Design review of an antibody Fv against a Nitrososphaerota LigA domain protein

The target was the extradiol ring-cleavage dioxygenase LigAB LigA subunit domain-containing protein from Nitrososphaerota.

Target sequence, possibly one domain of the protein: MPLMYGYPEPKFYRLHKFALQLHKSRELREKFKEDPESVMNQFNLSDEEKELVKSQDPIKMFHAGISPYAIFYIVWEGYGLITRPVQEQMLYNRLKEKR

Starting Fv, numbered sequentially along each chain: VH: EVQLVESGGGLVQPGKSLKLSCEASGFKLKRYVIHWVRQAPGRGLESVAYILITFDIAKYADAVKGRFTVSRDNAKNLLFLQMNILKSEDTAMYYCAREQGYFDYWGQGTMVTVSS VL: DIQMTQSPSSLPASLGDRVTINCQASQDIGYSLNWYQQKPGKAPKLLIYYASNLADGVPSRFSGSGSGRDSSFTISSLESEDIGSYYCQQYDFFRVTFGPGTKLEIK

Backbone model:
């Protein structure tokens, strides 16, 4: 299972940890909405990782190699998009086409 | 209680500039993606620009890229559209619209007429 | 970029008629399509979001269906207040395209 073992790439480990913490913590999500740069710095995100998060573009993030679940945790939960169920399904459908 | 009010439209000559404003109430502009959507007389709707959540990162339609600039004053809850080098084809009603997968709230619009 | 078409462009109809407006996308957009009504001199108003969900305060005579490239919008029994233009709109993660519109008129 080389694809699954190499997923996510090591350079994105901090981004994936950040995404998971956004999912777990309402307090962190609120801080992220108020001061996203400070929160990203708290997780030591690289300039590349920060640019992906700031893009708010789930397709760009997917093509860069970010896990679909991390994309969901950042874009929908972190930024607080309110039409989540349809946009979540939309993302999964697009990602199935790319597998 | 959610309300958007555009202002700053008017009659201008080609090549001139105009700055539109959108005042939001009942919500914080920085928590939503906001679009400027225009409609030429008797024509359809076109999103010409939008600004992303939180960050001052704006995207533009090809027809206005390089000429239009979106900015936001979060403290005053104001959104701006700076329109430079106006062309006759920019003549339209300009709306600011709040987006969350669909446009749930629109302002009343402000009319921009570019004519010699 | 996704291109949208609508048919018909103009639709004369009688009160009480069942009215259907069609919208086509240049590629598969799933259920990511919305419908708006615009009465003369007014801003657009959301009617249907995500293909088939009725927006708050919108009468139940309005409905939407479809997925992929083909979607439709229906008024089950036309009322005089339904005069105006109707636009479909695709959504692709902040990028939007509106259909050209359908002008609904009472005969």
């Amino acid at each position: 299972m080389p694809l699954m073992y190499g997923y996510p790439e090591p350079k994105f480990y901090r981004l994936h940890k950040f995404a998971l913490q956004l999912h777990k913590s309402r307090e962190l999500r609120e801080k992220f909405k108020e001061d996203p740069e400070s929160v990203m710095n708290q997780f030591n995100l690289s300039d590349e990782e920060k640019e992906l998060v700031k893009s708010q573009d789930p397709i760009k993030m997917f093509h860069a190699g970010i896990s679909p679940y991390a994309i969901f945790y950042i874009v929908w939960e972190g930024y607080g998009l309110i039409t989540r169920p349809v946009q979540e399904q939309m993302l999964y459908n697009r990602l199935k086409e790319k597998r | 209680e959610v309300q958007l009010v555009e202002s700053g439209g008017g009659l201008v000559q080609p090549g001139k500039s105009l700055k539109l404003s959108c005042e939001a109430s009942g919500f914080k502009l920085k928590r939503y993606v906001i679009h400027w959507v225009r409609q030429a007389p008797g024509r359809g709707l076109e999103s010409v620009a939008y600004i992303l959540i939180t960050f001052d990162i704006a995207k533009y339609a090809d027809a206005v890229k390089g000429r239009f600039t979106v900015s936001r004053d979060n403290a005053k809850n104001l959104l701006f559209l700076q329109m430079n080098i106006l062309k006759s084809e920019d003549t339209a009603m300009y709306y600011c619209a709040r987006e969350q997968g669909y446009f749930d709230y629109w302002g009343q619009g402000t009319m921009v007429t570019v004519s010699s | 970029d996704i291109q949208m078409t609508q048919s018909p462009s103009s639709l004369p109809a009688s009160l009480g008629d069942r009215v259907t407006i069609n919208c086509q996308a240049s590629q598969d957009i799933g259920y990511s399509l919305n419908w708006y009504q615009q009465k003369p001199g007014k801003a657009p108003k959301l009617l249907i979001y995500y293909a088939s969900n009725l927006a708050d305060g919108v009468p139940s005579r309005f409905s939407g269906s479809g997925s992929g490239r083909d979607s439709s919008f229906t008024i089950s029994s036309l009322e005089s207040e339904d005069i105006g233009s109707y636009y479909c709109q695709q959504y692709d993660f902040f990028r939007v395209t509106f259909g050209p519109g359908t002008k609904l008129e009472i005969k």

All structures and outcomes described here were computed rather than measured, so they remain unverified predictions.

The first step, VH E99→D, was predicted to improve binding and became the incumbent. Neither acid at this CDR-H3 position held a steady contact with the target at this stage, although VL Y50 gained packing against target Q87. The local contacts did not explain the benefit of the shorter side chain.

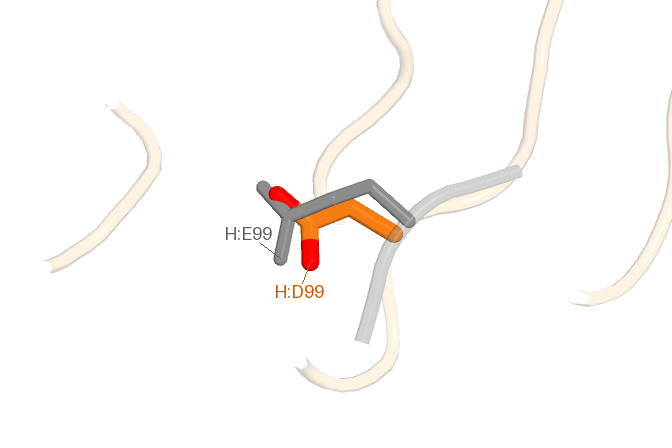
VH E99→D, with the old side chain gray and the new one orange; target residues, blue in close-ups, are too distant to be drawn here. These views use one predicted model apiece and draw its polar contacts as dashes; the text goes by what most predictions agree on, which may be fewer bonds.

With VL Y91→L in CDR-L3, predicted binding was weaker, and tyrosine stayed. Neither residue engaged the target consistently, so the contacts offered no reason for the loss.

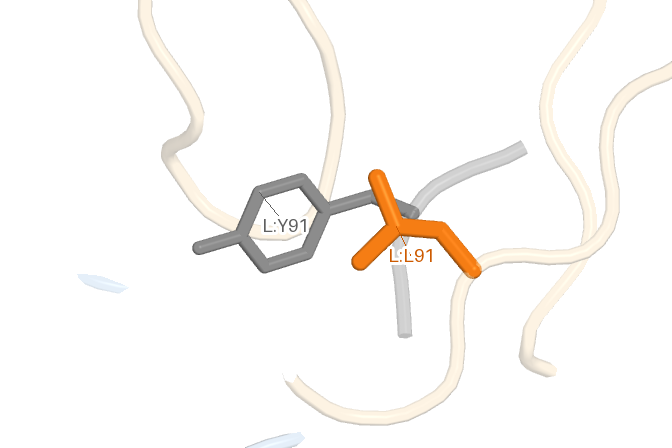
VL Y91→L, with no target residue near enough to be drawn.

VL F93→G, also in CDR-L3, was predicted to impair binding and was dropped. The phenylalanine had rested against target P58, W76, L91 and R94, whereas glycine only grazed target R84 and R94. The pose shifted, and VH K30 lost its hydrogen bond to the backbone of target E34. Removing the ring probably left a largely hydrophobic patch uncovered.

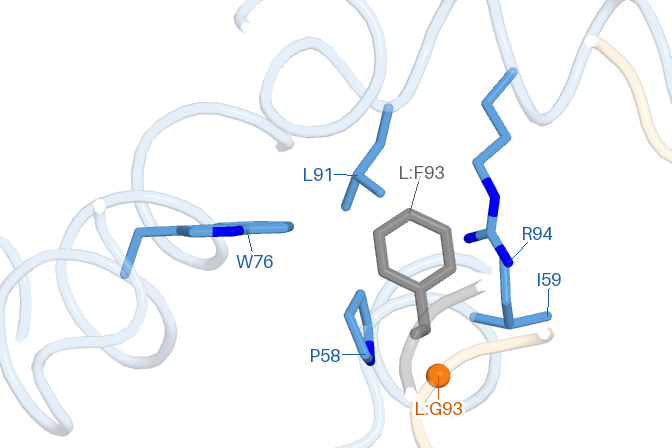
VL F93→G beside target P58, I59, W76, L91 and R94.

After VH T54→P in CDR-H2, the modelled interface improved, and this design became the incumbent. Threonine had packed only against target P36, while proline also reached target F32, K33 and Y79. In the shifted pose, VH F55 gained target F32 and V53. This broader nonpolar fit apparently outweighed the loss of VH K30's hydrogen bond and salt bridge to target E34, and of VH I53's packing against target Y79.

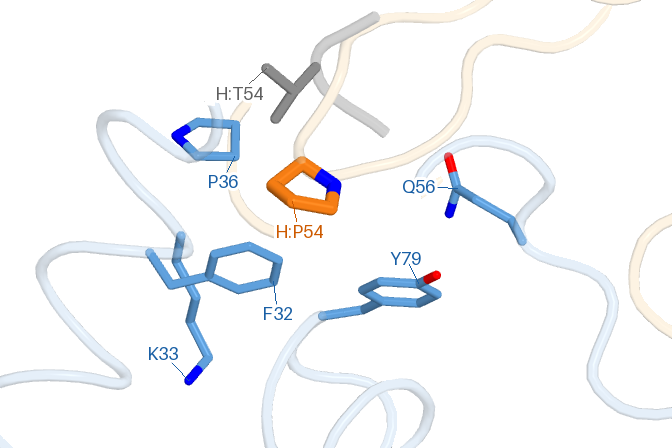
VH T54→P among target F32, K33, P36, Q56 and Y79.

The predicted effect of VH P54→D was negative, so proline was retained. Aspartate merely brushed target K33, P36 and Y79, the pose moved, and VH R31 lost its salt bridges to target E30 and E34. A carboxylate seemed poorly suited to a spot that offered mostly nonpolar packing.

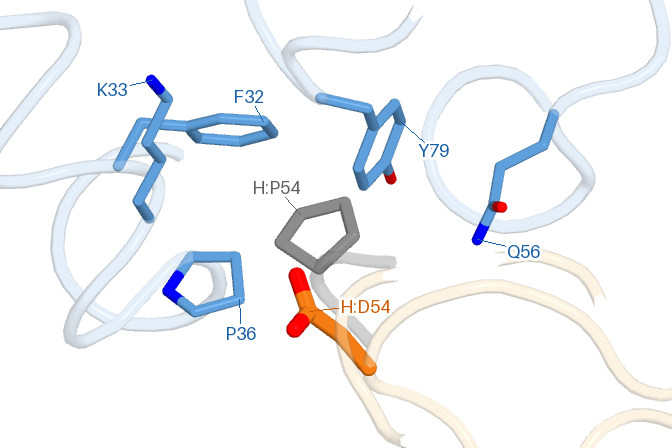
VH P54→D with target F32, K33, P36, Q56 and Y79.

VL Y91→F was predicted to be severely damaging and was rejected. In the incumbent, the tyrosine now formed a hydrogen bond to target R84. Phenylalanine, lacking the hydroxyl, lay against target V86 and Q87 in an altered pose. Hydrogen bonds that the incumbent made from VH D99 to target R84 and from VH Q100 to target T83 also disappeared, suggesting that the hydroxyl supported a wider polar network.

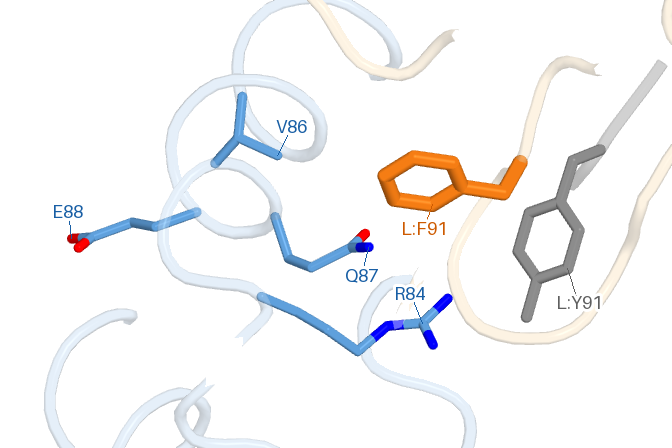
VL Y91→F near target R84, V86, Q87 and E88.

With VH R31→S in CDR-H1, predicted binding was much weaker, and the incumbent stood. Arginine had formed salt bridges with target E30 and E34 while lying against target K33. Serine kept no stable contact, and the neighbouring VH K30 lost its packing against target E34. This acidic helix face probably called for both reach and positive charge.

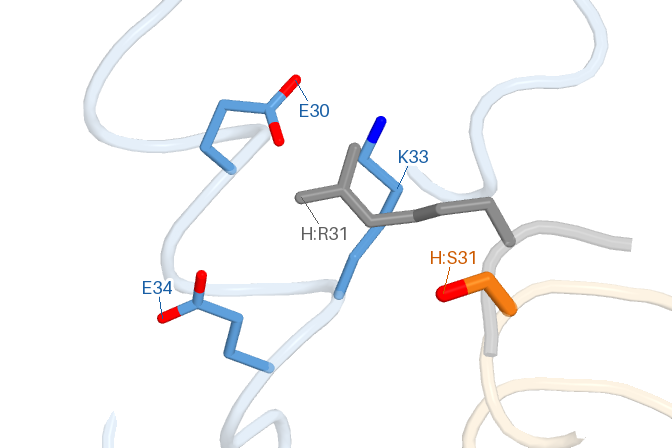
VH R31→S alongside target E30, K33 and E34.

The next step, VH F55→N in CDR-H2, was predicted to impair binding greatly and was discarded. The ring had been seated among target F32, P36, M40, V53, K54 and Q56. The asparagine variant could not be placed reliably on the target, so its contacts were unknown. A small polar amide was presumably no replacement for a hydrophobic anchor.

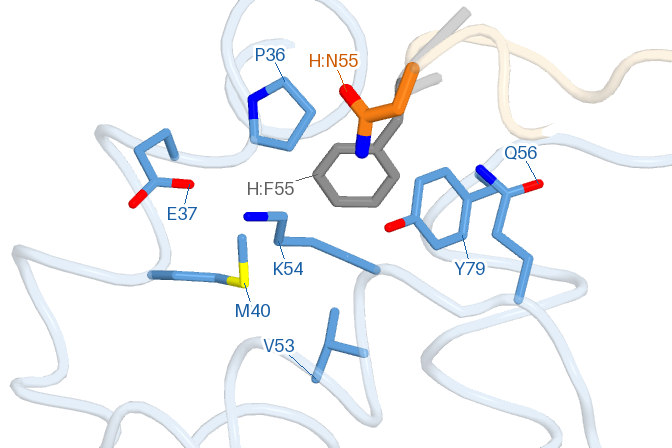
VH F55→N with target P36, E37, M40, V53, K54, Q56 and Y79.

VH G101→L in CDR-H3 had a strongly negative predicted effect, and glycine stayed. Glycine had made only glancing contact with target R84 and E88, yet with leucine no dependable binding arrangement emerged. The loop may have needed the space or the backbone freedom that glycine provides.

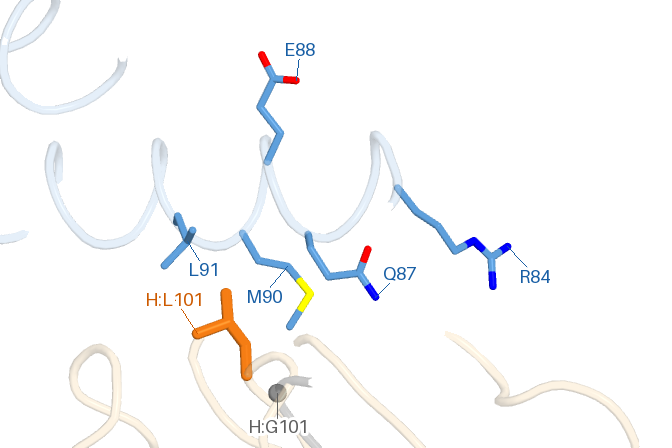
VH G101→L near target R84, Q87, E88, M90 and L91.

VL F93→W was predicted to be advantageous and was carried forward. Tryptophan kept the phenylalanine's contacts with target P58, V75, W76 and R94, extended to target L81 and E88, and formed a hydrogen bond to the backbone of target Q56. Together with the glycine result, this suggested a site that rewarded a large aromatic surface, with the indole also offering a hydrogen bond donor.

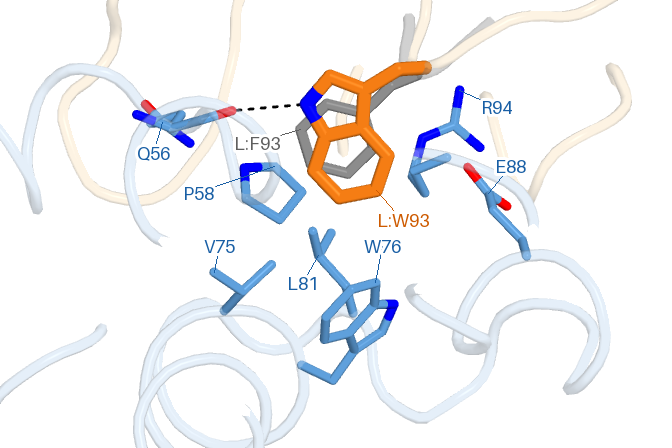
VL F93→W among target Q56, P58, V75, W76, L81, E88 and R94.

On substituting VL F94→E in CDR-L3, the modelled interface deteriorated, so phenylalanine remained. Packing against target L81 and R84 was exchanged for a salt bridge to target R94. The pose shifted, VH D99 lost its backbone hydrogen bond with target R84, and VH R31 came close to the similarly charged target K33. The new ion pair apparently did not repay these costs.

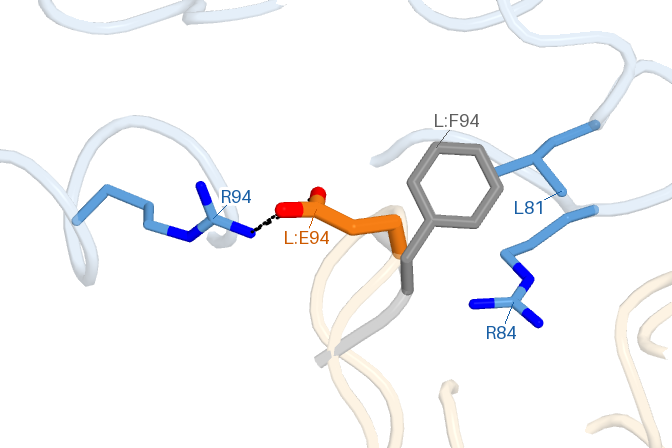
VL F94→E with target L81, R84 and R94, the old binder laid onto the new pose.

VH P54→N was predicted to weaken binding and was not kept. Asparagine formed a hydrogen bond to the backbone of target K33 and still met target P36, but gave up target F32 and Y79. VH F55 also lost target F32, V53 and Q56. New salt bridges from VH K28 and K30 to target E34 did not rescue the design, which suggested that the packing mattered more.

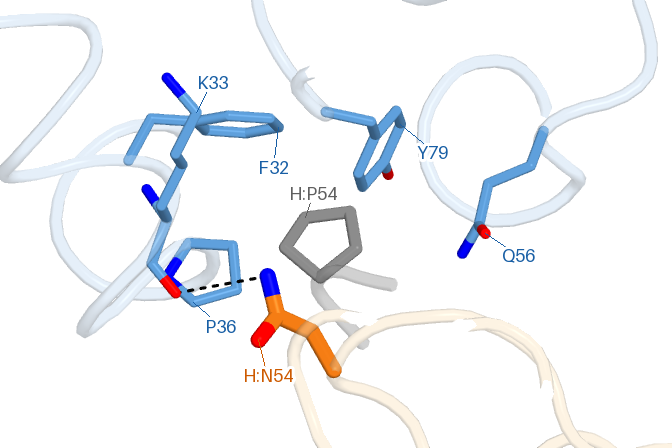
VH P54→N beside target F32, K33, P36, Q56 and Y79.

With VH G101→E, the modelled interface deteriorated sharply, and the substitution was dropped. Glutamate packed against target Q87 and formed a hydrogen bond to it, but the pose moved. VH D99 lost its salt bridge and backbone hydrogen bond with target R84, and VH Q100 lost its bond to target T83. As with leucine, a side chain here seemed incompatible with the loop's fit.

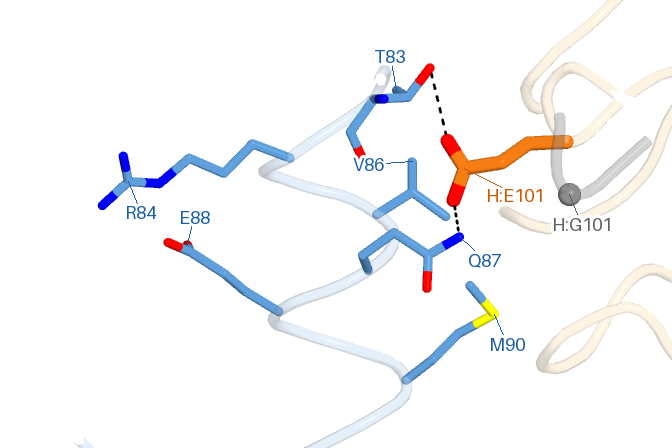
VH G101→E with target T83, R84, V86, Q87, E88 and M90.

VL D92→N in CDR-L3 was predicted to be tolerated, with about the same binding, and the incumbent was unchanged. Aspartate had formed a salt bridge to target R94 while sitting near the acidic target E97. Asparagine made a hydrogen bond to target R94 instead, so the lost attraction and the relieved repulsion may have cancelled.

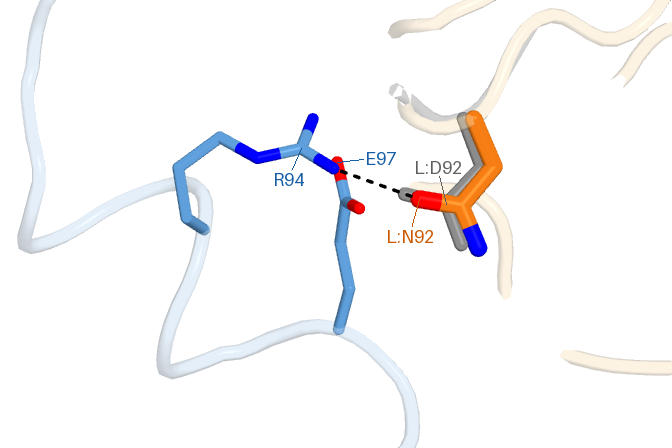
VL D92→N next to target R94 and E97.

The predicted effect of VH L52→I in CDR-H2 was negative, and leucine stayed. Both isomers packed against target Q56, and the contacts did not account for the difference.

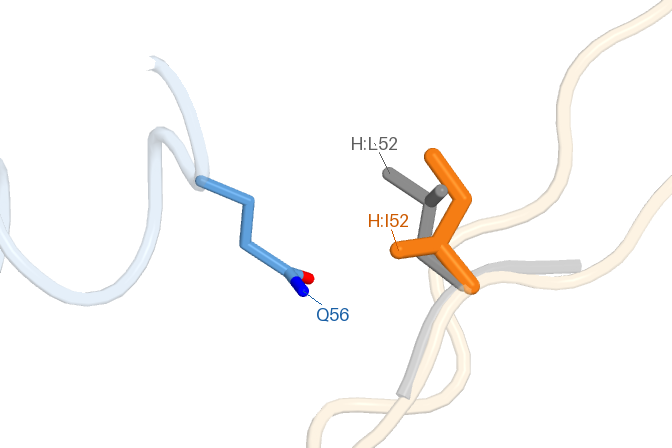
VH L52→I beside target Q56.

VH K30→N in CDR-H1 left predicted binding essentially unchanged and was not adopted. The lysine's packing against target E34 became a hydrogen bond to the same residue. Lysine made no salt bridge in the incumbent, which may explain why its charge was dispensable.

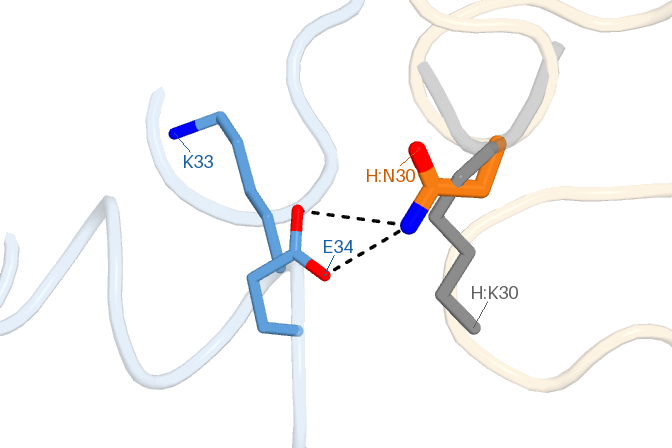
VH K30→N near target K33 and E34.

VH P54→I was predicted to be highly damaging, and proline was kept. Isoleucine still lay against target K33, P36 and Y79 but missed target F32. VH F55 lost target F32 and V53, while it and VH I53 gained target Y79. Hydrophobicity alone therefore seemed insufficient. Since proline also outperformed threonine, aspartate and asparagine, its compact ring or constrained backbone probably helped seat the loop.

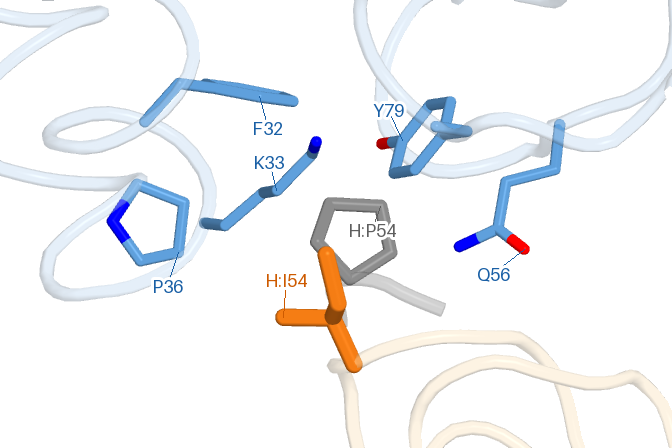
VH P54→I among target F32, K33, P36, Q56 and Y79.

The best design overall combined VH T54→P/E99→D with VL F93→W. Its predicted binding was far stronger than that of the starting Fv, and its interface was modelled with confidence.

Final Fv: VH: EVQLVESGGGLVQPGKSLKLSCEASGFKLKRYVIHWVRQAPGRGLESVAYILIPFDIAKYADAVKGRFTVSRDNAKNLLFLQMNILKSEDTAMYYCARDQGYFDYWGQGTMVTVSS VL: DIQMTQSPSSLPASLGDRVTINCQASQDIGYSLNWYQQKPGKAPKLLIYYASNLADGVPSRFSGSGSGRDSSFTISSLESEDIGSYYCQQYDWFRVTFGPGTKLEIK

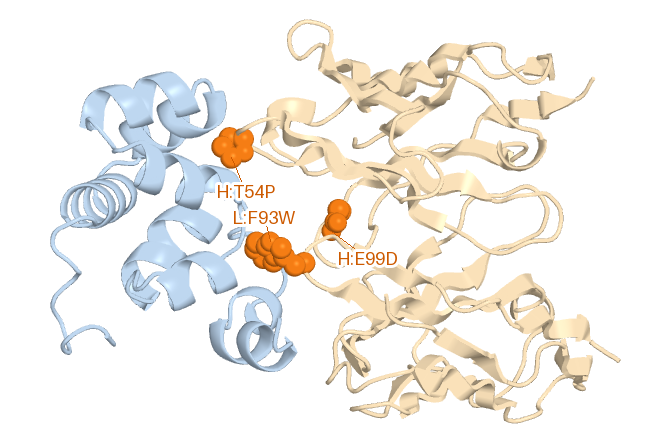
The whole final complex, with the target pale blue, the binder pale orange and the side chains that differ from the start as orange spheres.

For this target, the predictions favored aromatic anchors on both chains: phenylalanine at VH 55 against target F32, P36, M40 and V53, and tryptophan at VL 93 against target P58, V75 and W76. Proline at VH 54, leucine at VH 52 and phenylalanine at VL 94 supplied the preferred packing beside them. On the polar side, they favored arginine at VH 31 for target E30 and E34, and aspartate at VH 99 with tyrosine at VL 91 around target R84, with glycine left at VH 101. VH 30 and VL 92 each accepted asparagine without predicted gain.

The predictions argued against shrinking the anchors, removing the VL Y91 hydroxyl or the VH R31 salt bridges, replacing VH P54 and adding bulk at VH 101. They also disfavored gaining a new hydrogen bond or salt bridge at the expense of aromatic packing or the network around target R84.